# Fitting a minibinder to an NAD-dependent epimerase/dehydratase

The surface covered by this binder had three parts: a short strand, the loop running out of it, and the largely nonpolar face of a nearby helix. It belonged to an NAD-dependent epimerase/dehydratase domain-containing protein, and the sequence used may be just one domain.

The target: MRLFNTYGPRMRGDDGRAVPTFVRQALAGEPLTVTGDGLQTRSLCYIDDTVSGVLAAAAHGMRGPVNIGGASEITMLGLARLVIALAGSRSEIHCVDRPVDDPAVRRPDITLARDKLGWEPHVPTEEGLRRTIDWFRAGA

The starting binder, 65 residues long: DFIDPLERFVKMVSNSEFPKDSVEDIEFIADNLEEKAKGKKDIDYEKFKELIRELKEILKERENQ

In silico complex, binder last:
Amino acid sequence: MRLFNTYGPRMRGDDGRAVPTFVRQALAGEPLTVTGDGLQTRSLCYIDDTVSGVLAAAAHGMRGPVNIGGASEITMLGLARLVIALAGSRSEIHCVDRPVDDPAVRRPDITLARDKLGWEPHVPTEEGLRRTIDWFRAGA
Amino acid sequence: DFIDPLERFVKMVSNSEFPKDSVEDIEFIADNLEEKAKGKKDIDYEKFKELIRELKEILKERENQ
Repeated sequence: MRLFNTYGPRMRGDDGRAVPTFVRQALAGEPLTVTGDGLQTRSLCYIDDTVSGVLAAAAHGMRGPVNIGGASEITMLGLARLVIALAGSRSEIHCVDRPVDDPAVRRPDITLARDKLGWEPHVPTEEGLRRTIDWFRAGA
Repeated sequence: DFIDPLERFVKMVSNSEFPKDSVEDIEFIADNLEEKAKGKKDIDYEKFKELIRELKEILKERENQ
């Protein structure tokens, strides 16, 4: 079983993950640091959907390469803009220079989870980000 | 309600059915399961707590590998 780009409340940001990094920067009024041109994508999955997916797979007894992740992509630039808007922040976006080492941004194929488990993510990225921002703001 | 699936999930983690680099994601899942359980009235909390403890112990052993 593989887990992809999970985010949400109580997320630790000490490994440089995009969502908690952008949320903290936006709430602090700091520039959001996007690597490269920001056109790379991630398929985010809100933690509630990840929990339901792993529990569904466990209940089914499924073995093998089932992917639990989001069905739709967002660019890192789009993610940064959305976080700024939802946080009500005046932060700017700064693209930092980075070799095009193709960050491992992938869209997971969740066909197996849909077909075998009847599982798919239900929380849209905008709503999931709003809940995440609210949690980080309350802790500030 | 979700105790049986949770027990099976703990067994999957114990059997190394997740990549080794998934430890932080599984810890994140465990923390959110604890929060989700607070809102449920009809679950076996003693079994739930035991399963979460077991899961966290498994993850701790993997970090020491």

Every structure and outcome here was predicted by a model, and none was measured.

At the start, the binder's first helix laid P5, R8, F9 and M12 along the target helix, around V54 to A59. Its second helix placed D25 near the target strand and F28 against the loop from T6 to M11. Each variant was built on the reference, meaning the best design so far.

## F2N + D25N + E35M

It seemed from the prediction that F2N + D25N + E35M left affinity lower. N25 traded a salt bridge with target R17 for hydrogen bonds to R17 and the backbone of F4 and T6, while M35 stayed against target R10. But position 2 lost its light touch on target L55, and the binder shifted, giving up its loop's hold on target M1.

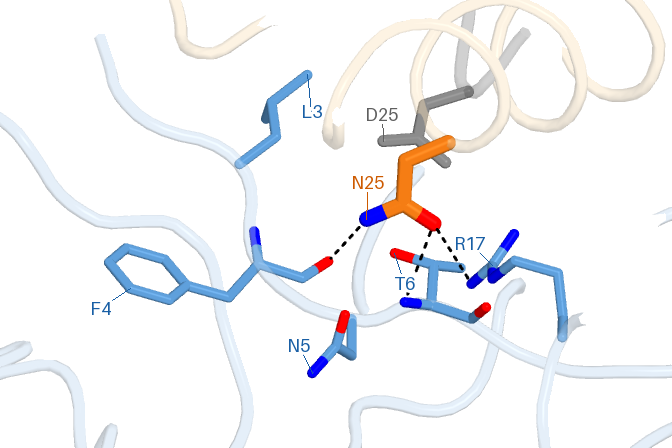
D25N beside target L3, F4, N5, T6 and R17, with the old side chain gray, the new one orange and the target blue. Only one of the repeated predictions is pictured each time, with dashes for its possible hydrogen bonds; the text follows the consensus of the predictions, so the two can differ.

## P5A + R8K + S22Q

As a result of P5A + R8K + S22Q, predicted affinity increased, and this became the reference. In the first helix, A5 and K8 kept target L55 and A58 but let go of A59. In the second, Q22 reached target R2, where serine had made no steady contact. That reach may have helped, as may binder F2 settling against target L55.

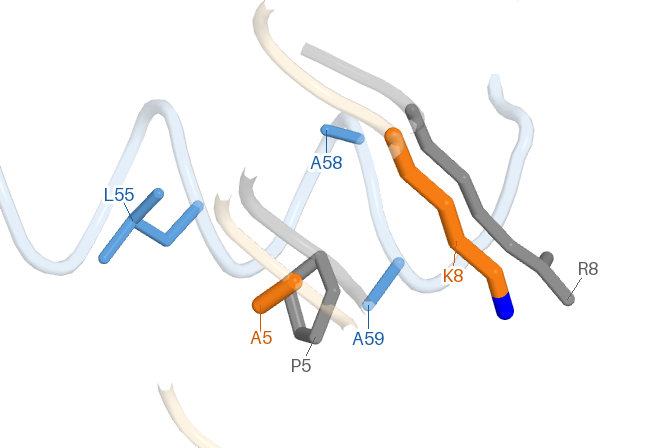
P5A and R8K beside target L55, A58 and A59.

## L6D + E27K + E35L

With L6D + E27K + E35L, the binder was predicted to bind far more weakly than the reference. The model could not place it reliably, so there were no new contacts to read. Plausibly, lysine repelled target R12, formerly the salt-bridge partner of E27, and aspartate suited the edge of target L55 poorly.

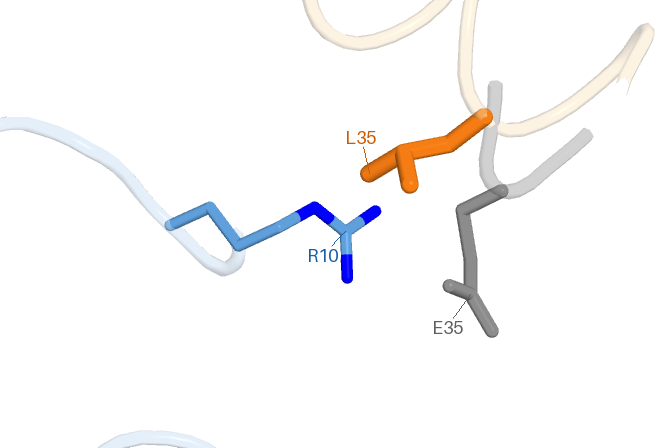
E35L beside target R10.

## D25Q + F28H + I29V

D25Q + F28H + I29V likely made a tighter binder, and was carried forward. Q25 gave up the salt bridge to target R17 and hydrogen-bonded to the backbone of L3, N5 and T6. H28 kept much of phenylalanine's footprint while bonding to the target backbone at P9 and M11. V29 moved from target T50 and V54 to V51. Exposed backbone needs polar partners, which may explain the gain, though no mutation was isolated.

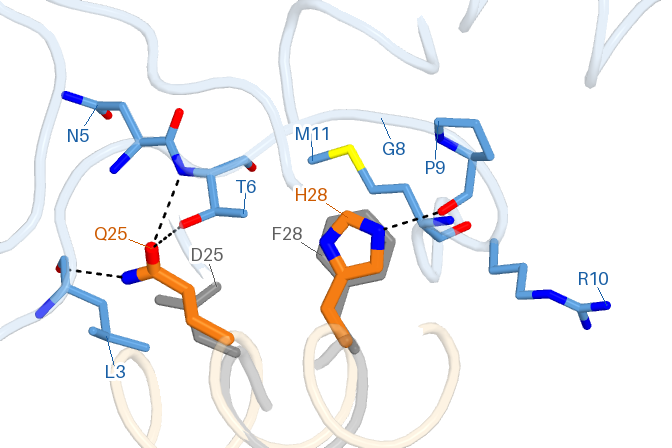
F28H and D25Q beside target L3, N5, T6 and G8 through M11.

## D1S + F18Y

D1S + F18Y appeared to leave computed affinity higher, giving a new reference. The contacts did not explain it. Binder position 1 still had no steady partner, and the ring at 18 still only grazed target M1.

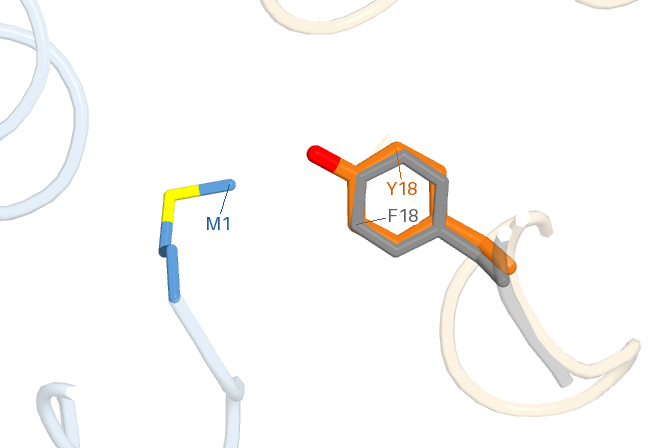
F18Y beside target M1.

## F2L + K8H + E63I

Following F2L + K8H + E63I, modelled affinity decreased. H8 added target A59 to its contact with A58. However, L2 only brushed target L55, where phenylalanine had rested, and I63, in the third helix, could not keep the salt bridge to target R12. Either loss might have mattered.

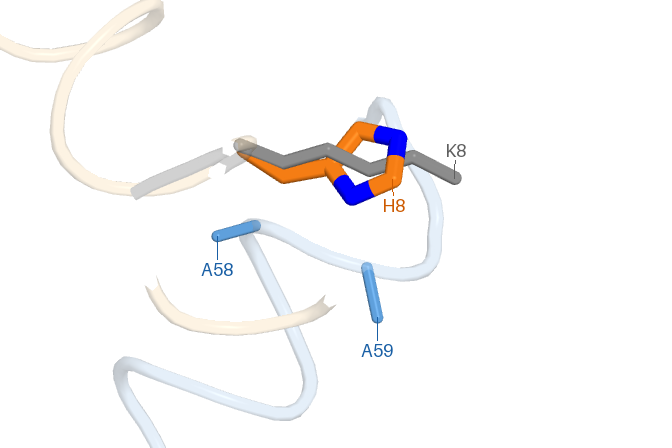
K8H beside target A58 and A59.

## K8Y + F9L + K36R

The variant K8Y + F9L + K36R was expected to bind more weakly than the reference. Y8 spread across target M1, A57, A58 and M62, and R36 formed a salt bridge with target D48. Meanwhile L9 kept only V54 of phenylalanine's partners, and binder N32 lost its hydrogen bond to target R10. The added contacts evidently did not compensate.

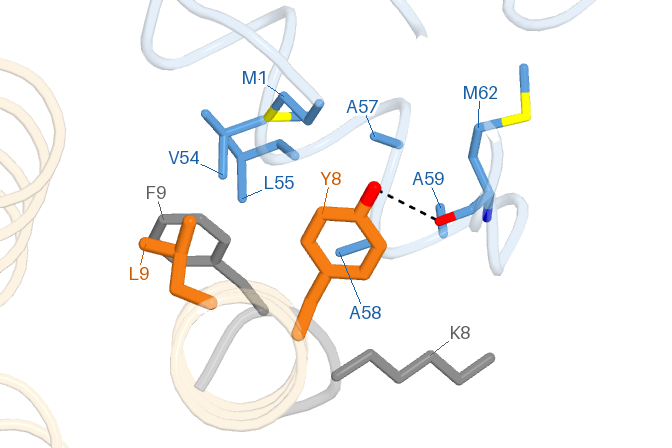
K8Y and F9L beside target M1, V54, L55, A57, A58, A59 and M62.

## F2A + K8E + E24K

F2A + K8E + E24K probably made a looser binder. K24 removed a like-charge pairing with target D15, and E8 stayed on target A58. But alanine at 2 no longer reached target L55, and binder E63 lost its salt bridge. Once again, removing F2 had accompanied a predicted decline.

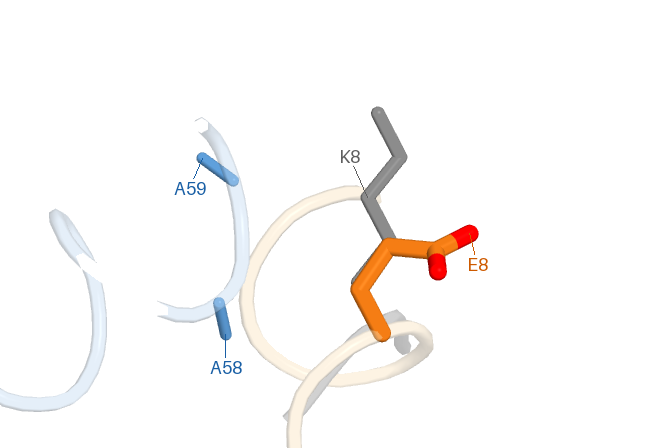
K8E beside target A58 and A59.

## M12I + E17D + E24I

M12I + E17D + E24I seemed to leave predicted affinity about where it was, so the reference stood. I12 covered target M1 and A58 as methionine had, and D17, in the binder's loop, had no steady partner. I24 removed the like charge near target D15, to no evident benefit.

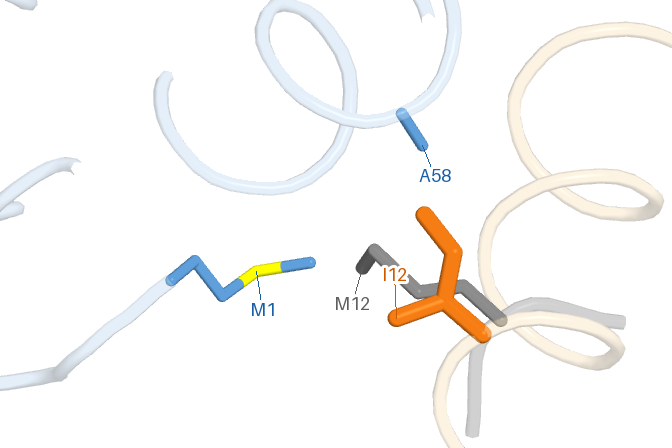
M12I beside target M1 and A58.

## I26F + R53K + E63H

With I26F + R53K + E63H, computed affinity rose, and the variant became the reference. Isoleucine at 26 had hardly reached target L3, whereas the larger phenylalanine lay against both M1 and L3. Binder V29 moved to target V54, and L33 gained L55. Since K53 and H63 had no steady partners, better nonpolar packing was the likeliest cause. The salt bridge from position 63 proved dispensable here.

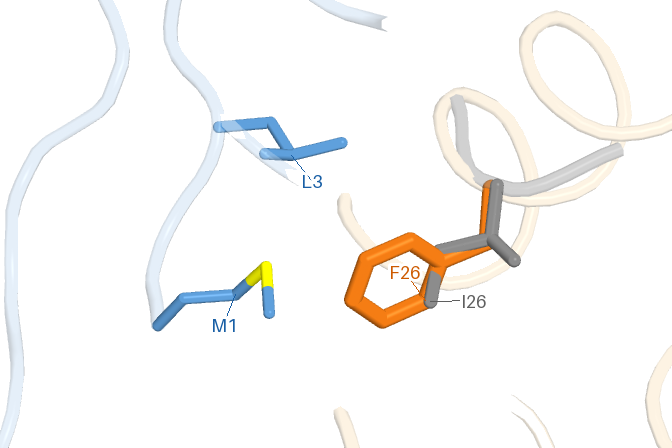
I26F beside target M1 and L3.

## M12I + E24I + E27Q

The binder carrying M12I + E24I + E27Q was modelled to bind about as strongly as the reference, which was kept. I12 touched target A58 as well as M1, I24 skimmed target D15 and R17, and Q27 had no steady contact. These positions seemed tolerant of such swaps.

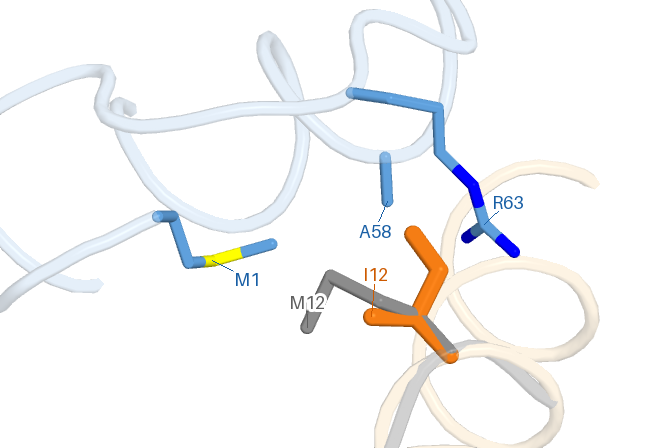
M12I beside target M1, A58 and R63.

## F9H + H28N + D31Q

F9H + H28N + D31Q likely made a far looser binder. The smaller N28 kept only target M11, losing Y7, G8, I47 and the hydrogen bonds to the loop backbone. H9 set a polar ring against nonpolar target V54, while Q31 remained at the fringe of target R10. Both of the first two changes could have been costly.

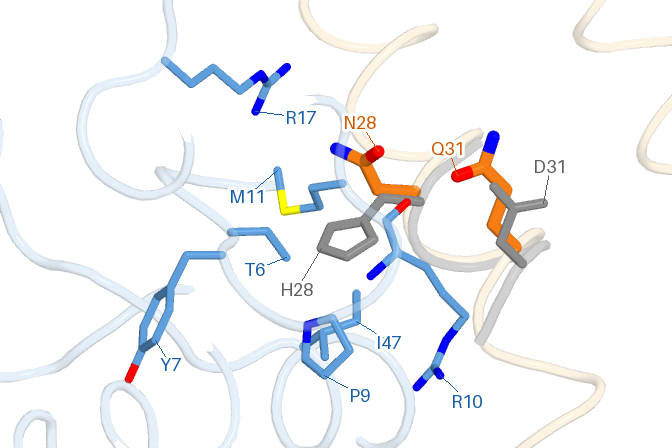
H28N and D31Q beside target T6, Y7, P9, R10, M11, R17 and I47.

## A5W + Q22E + D31E

It appeared that A5W + Q22E + D31E left predicted affinity far lower. Locally, things looked attractive: W5 added target A59, E22 formed a salt bridge with target R2, and E31 leaned on target R10. Yet position 22 lost its packing against target L3, and binder V29 and L33 left V54 and L55. Perhaps the bulky tryptophan disturbed the fit between helices.

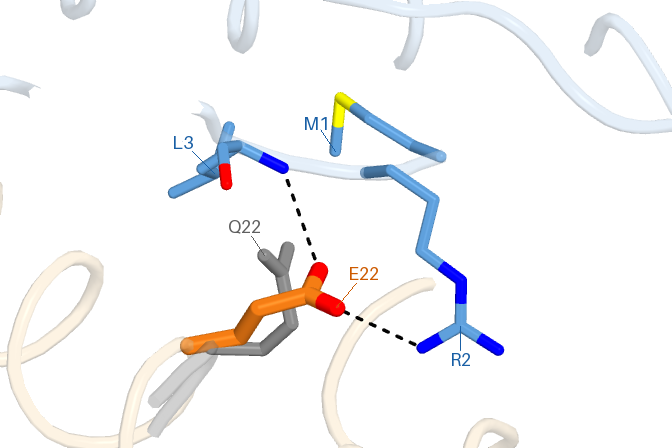
Q22E beside target M1, R2 and L3.

## K8E + F9I + K36R

After K8E + F9I + K36R, modelled affinity roughly held, and the reference stayed. E8 paired with target R63, I9 covered target V54 and A58, and R36 hydrogen-bonded to target S52 and the D48 backbone. Binder A5 lost target L55. Position 9 could apparently do without an aromatic ring in this setting.

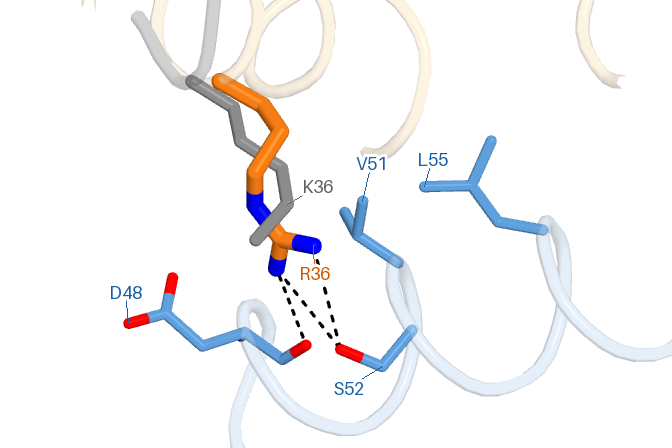
K36R beside target D48, V51, S52 and L55.

## F26L + H28L + N32H

F26L + H28L + N32H was predicted to bind about as well as the reference, and was not adopted. L26 kept target L3 but lost M1. L28 gave up the backbone hydrogen bonds while filling space by target R10, M11 and I47. H32 kept a hydrogen bond to the target P9 backbone and also lay against that residue, perhaps offsetting the losses.

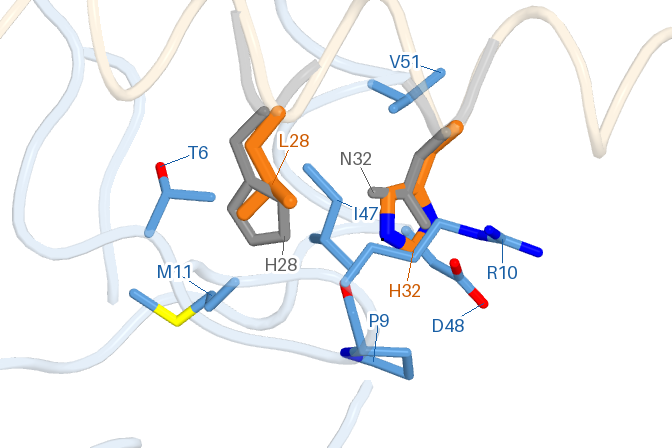
H28L and N32H beside target T6, P9, R10, M11, I47, D48 and V51.

## K8I + Q22W + H28M

K8I + Q22W + H28M likely made a much looser binder. I8 lost target A59, and W22 lost both its packing and its backbone hydrogen bond at target L3. M28 covered the target loop without hydrogen-bonding to it. Because leucine at 28 had been tolerated in another combination, suspicion also fell on position 22.

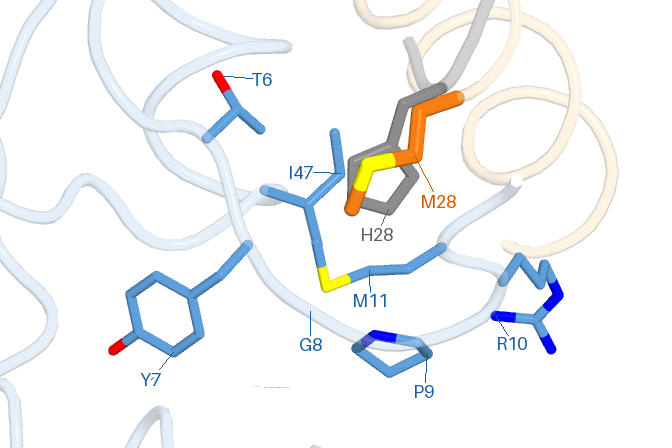
H28M beside target T6 through M11 and I47.

## The resulting design

The best design was the reference established by I26F + R53K + E63H, which also carried D1S, P5A, R8K, F18Y, S22Q, D25Q, F28H and I29V. It was predicted to bind far better than the start, with a confidently modelled interface.

Its sequence: SFIDALEKFVKMVSNSEYPKDQVEQFEHVADNLEEKAKGKKDIDYEKFKELIKELKEILKERHNQ

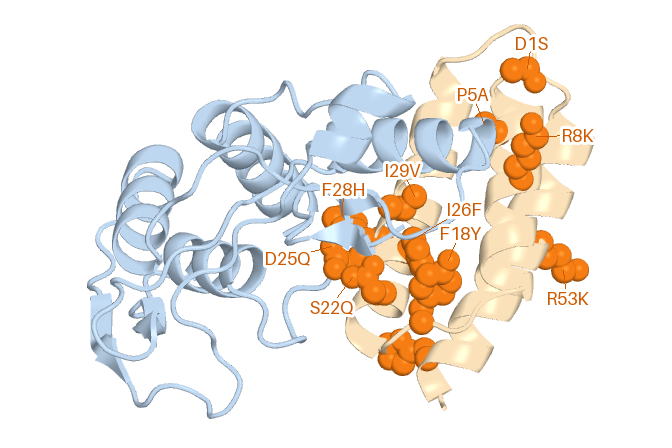
The final complex, with the target pale blue, the binder pale orange and side chains that differ from the start as orange spheres.

## What this target wants

The predictions favored nonpolar cover for the target helix from V51 to A59, supplied by binder F2, a small A5, F9, V29 and L33. At the target strand, they favored F26 over M1 and L3, with neutral glutamines at 22 and 25 hydrogen-bonding to backbone. At the target loop, they favored H28 and N32, which combined packing around I47 with backbone hydrogen bonds, although leucine and histidine there were tolerated together.

Predicted affinity fell in variants that replaced F2 or Q22, put tryptophan at 5, made 9 polar, or put asparagine or methionine at 28. It also fell sharply when aspartate at 6 came with lysine at 27, near target R12. These mutations all came in groups, so each is a caution and not a proven cause. Extra salt bridges brought no reliable predicted gain, and the models leaned instead toward close nonpolar packing and polar partners for the target's exposed backbone.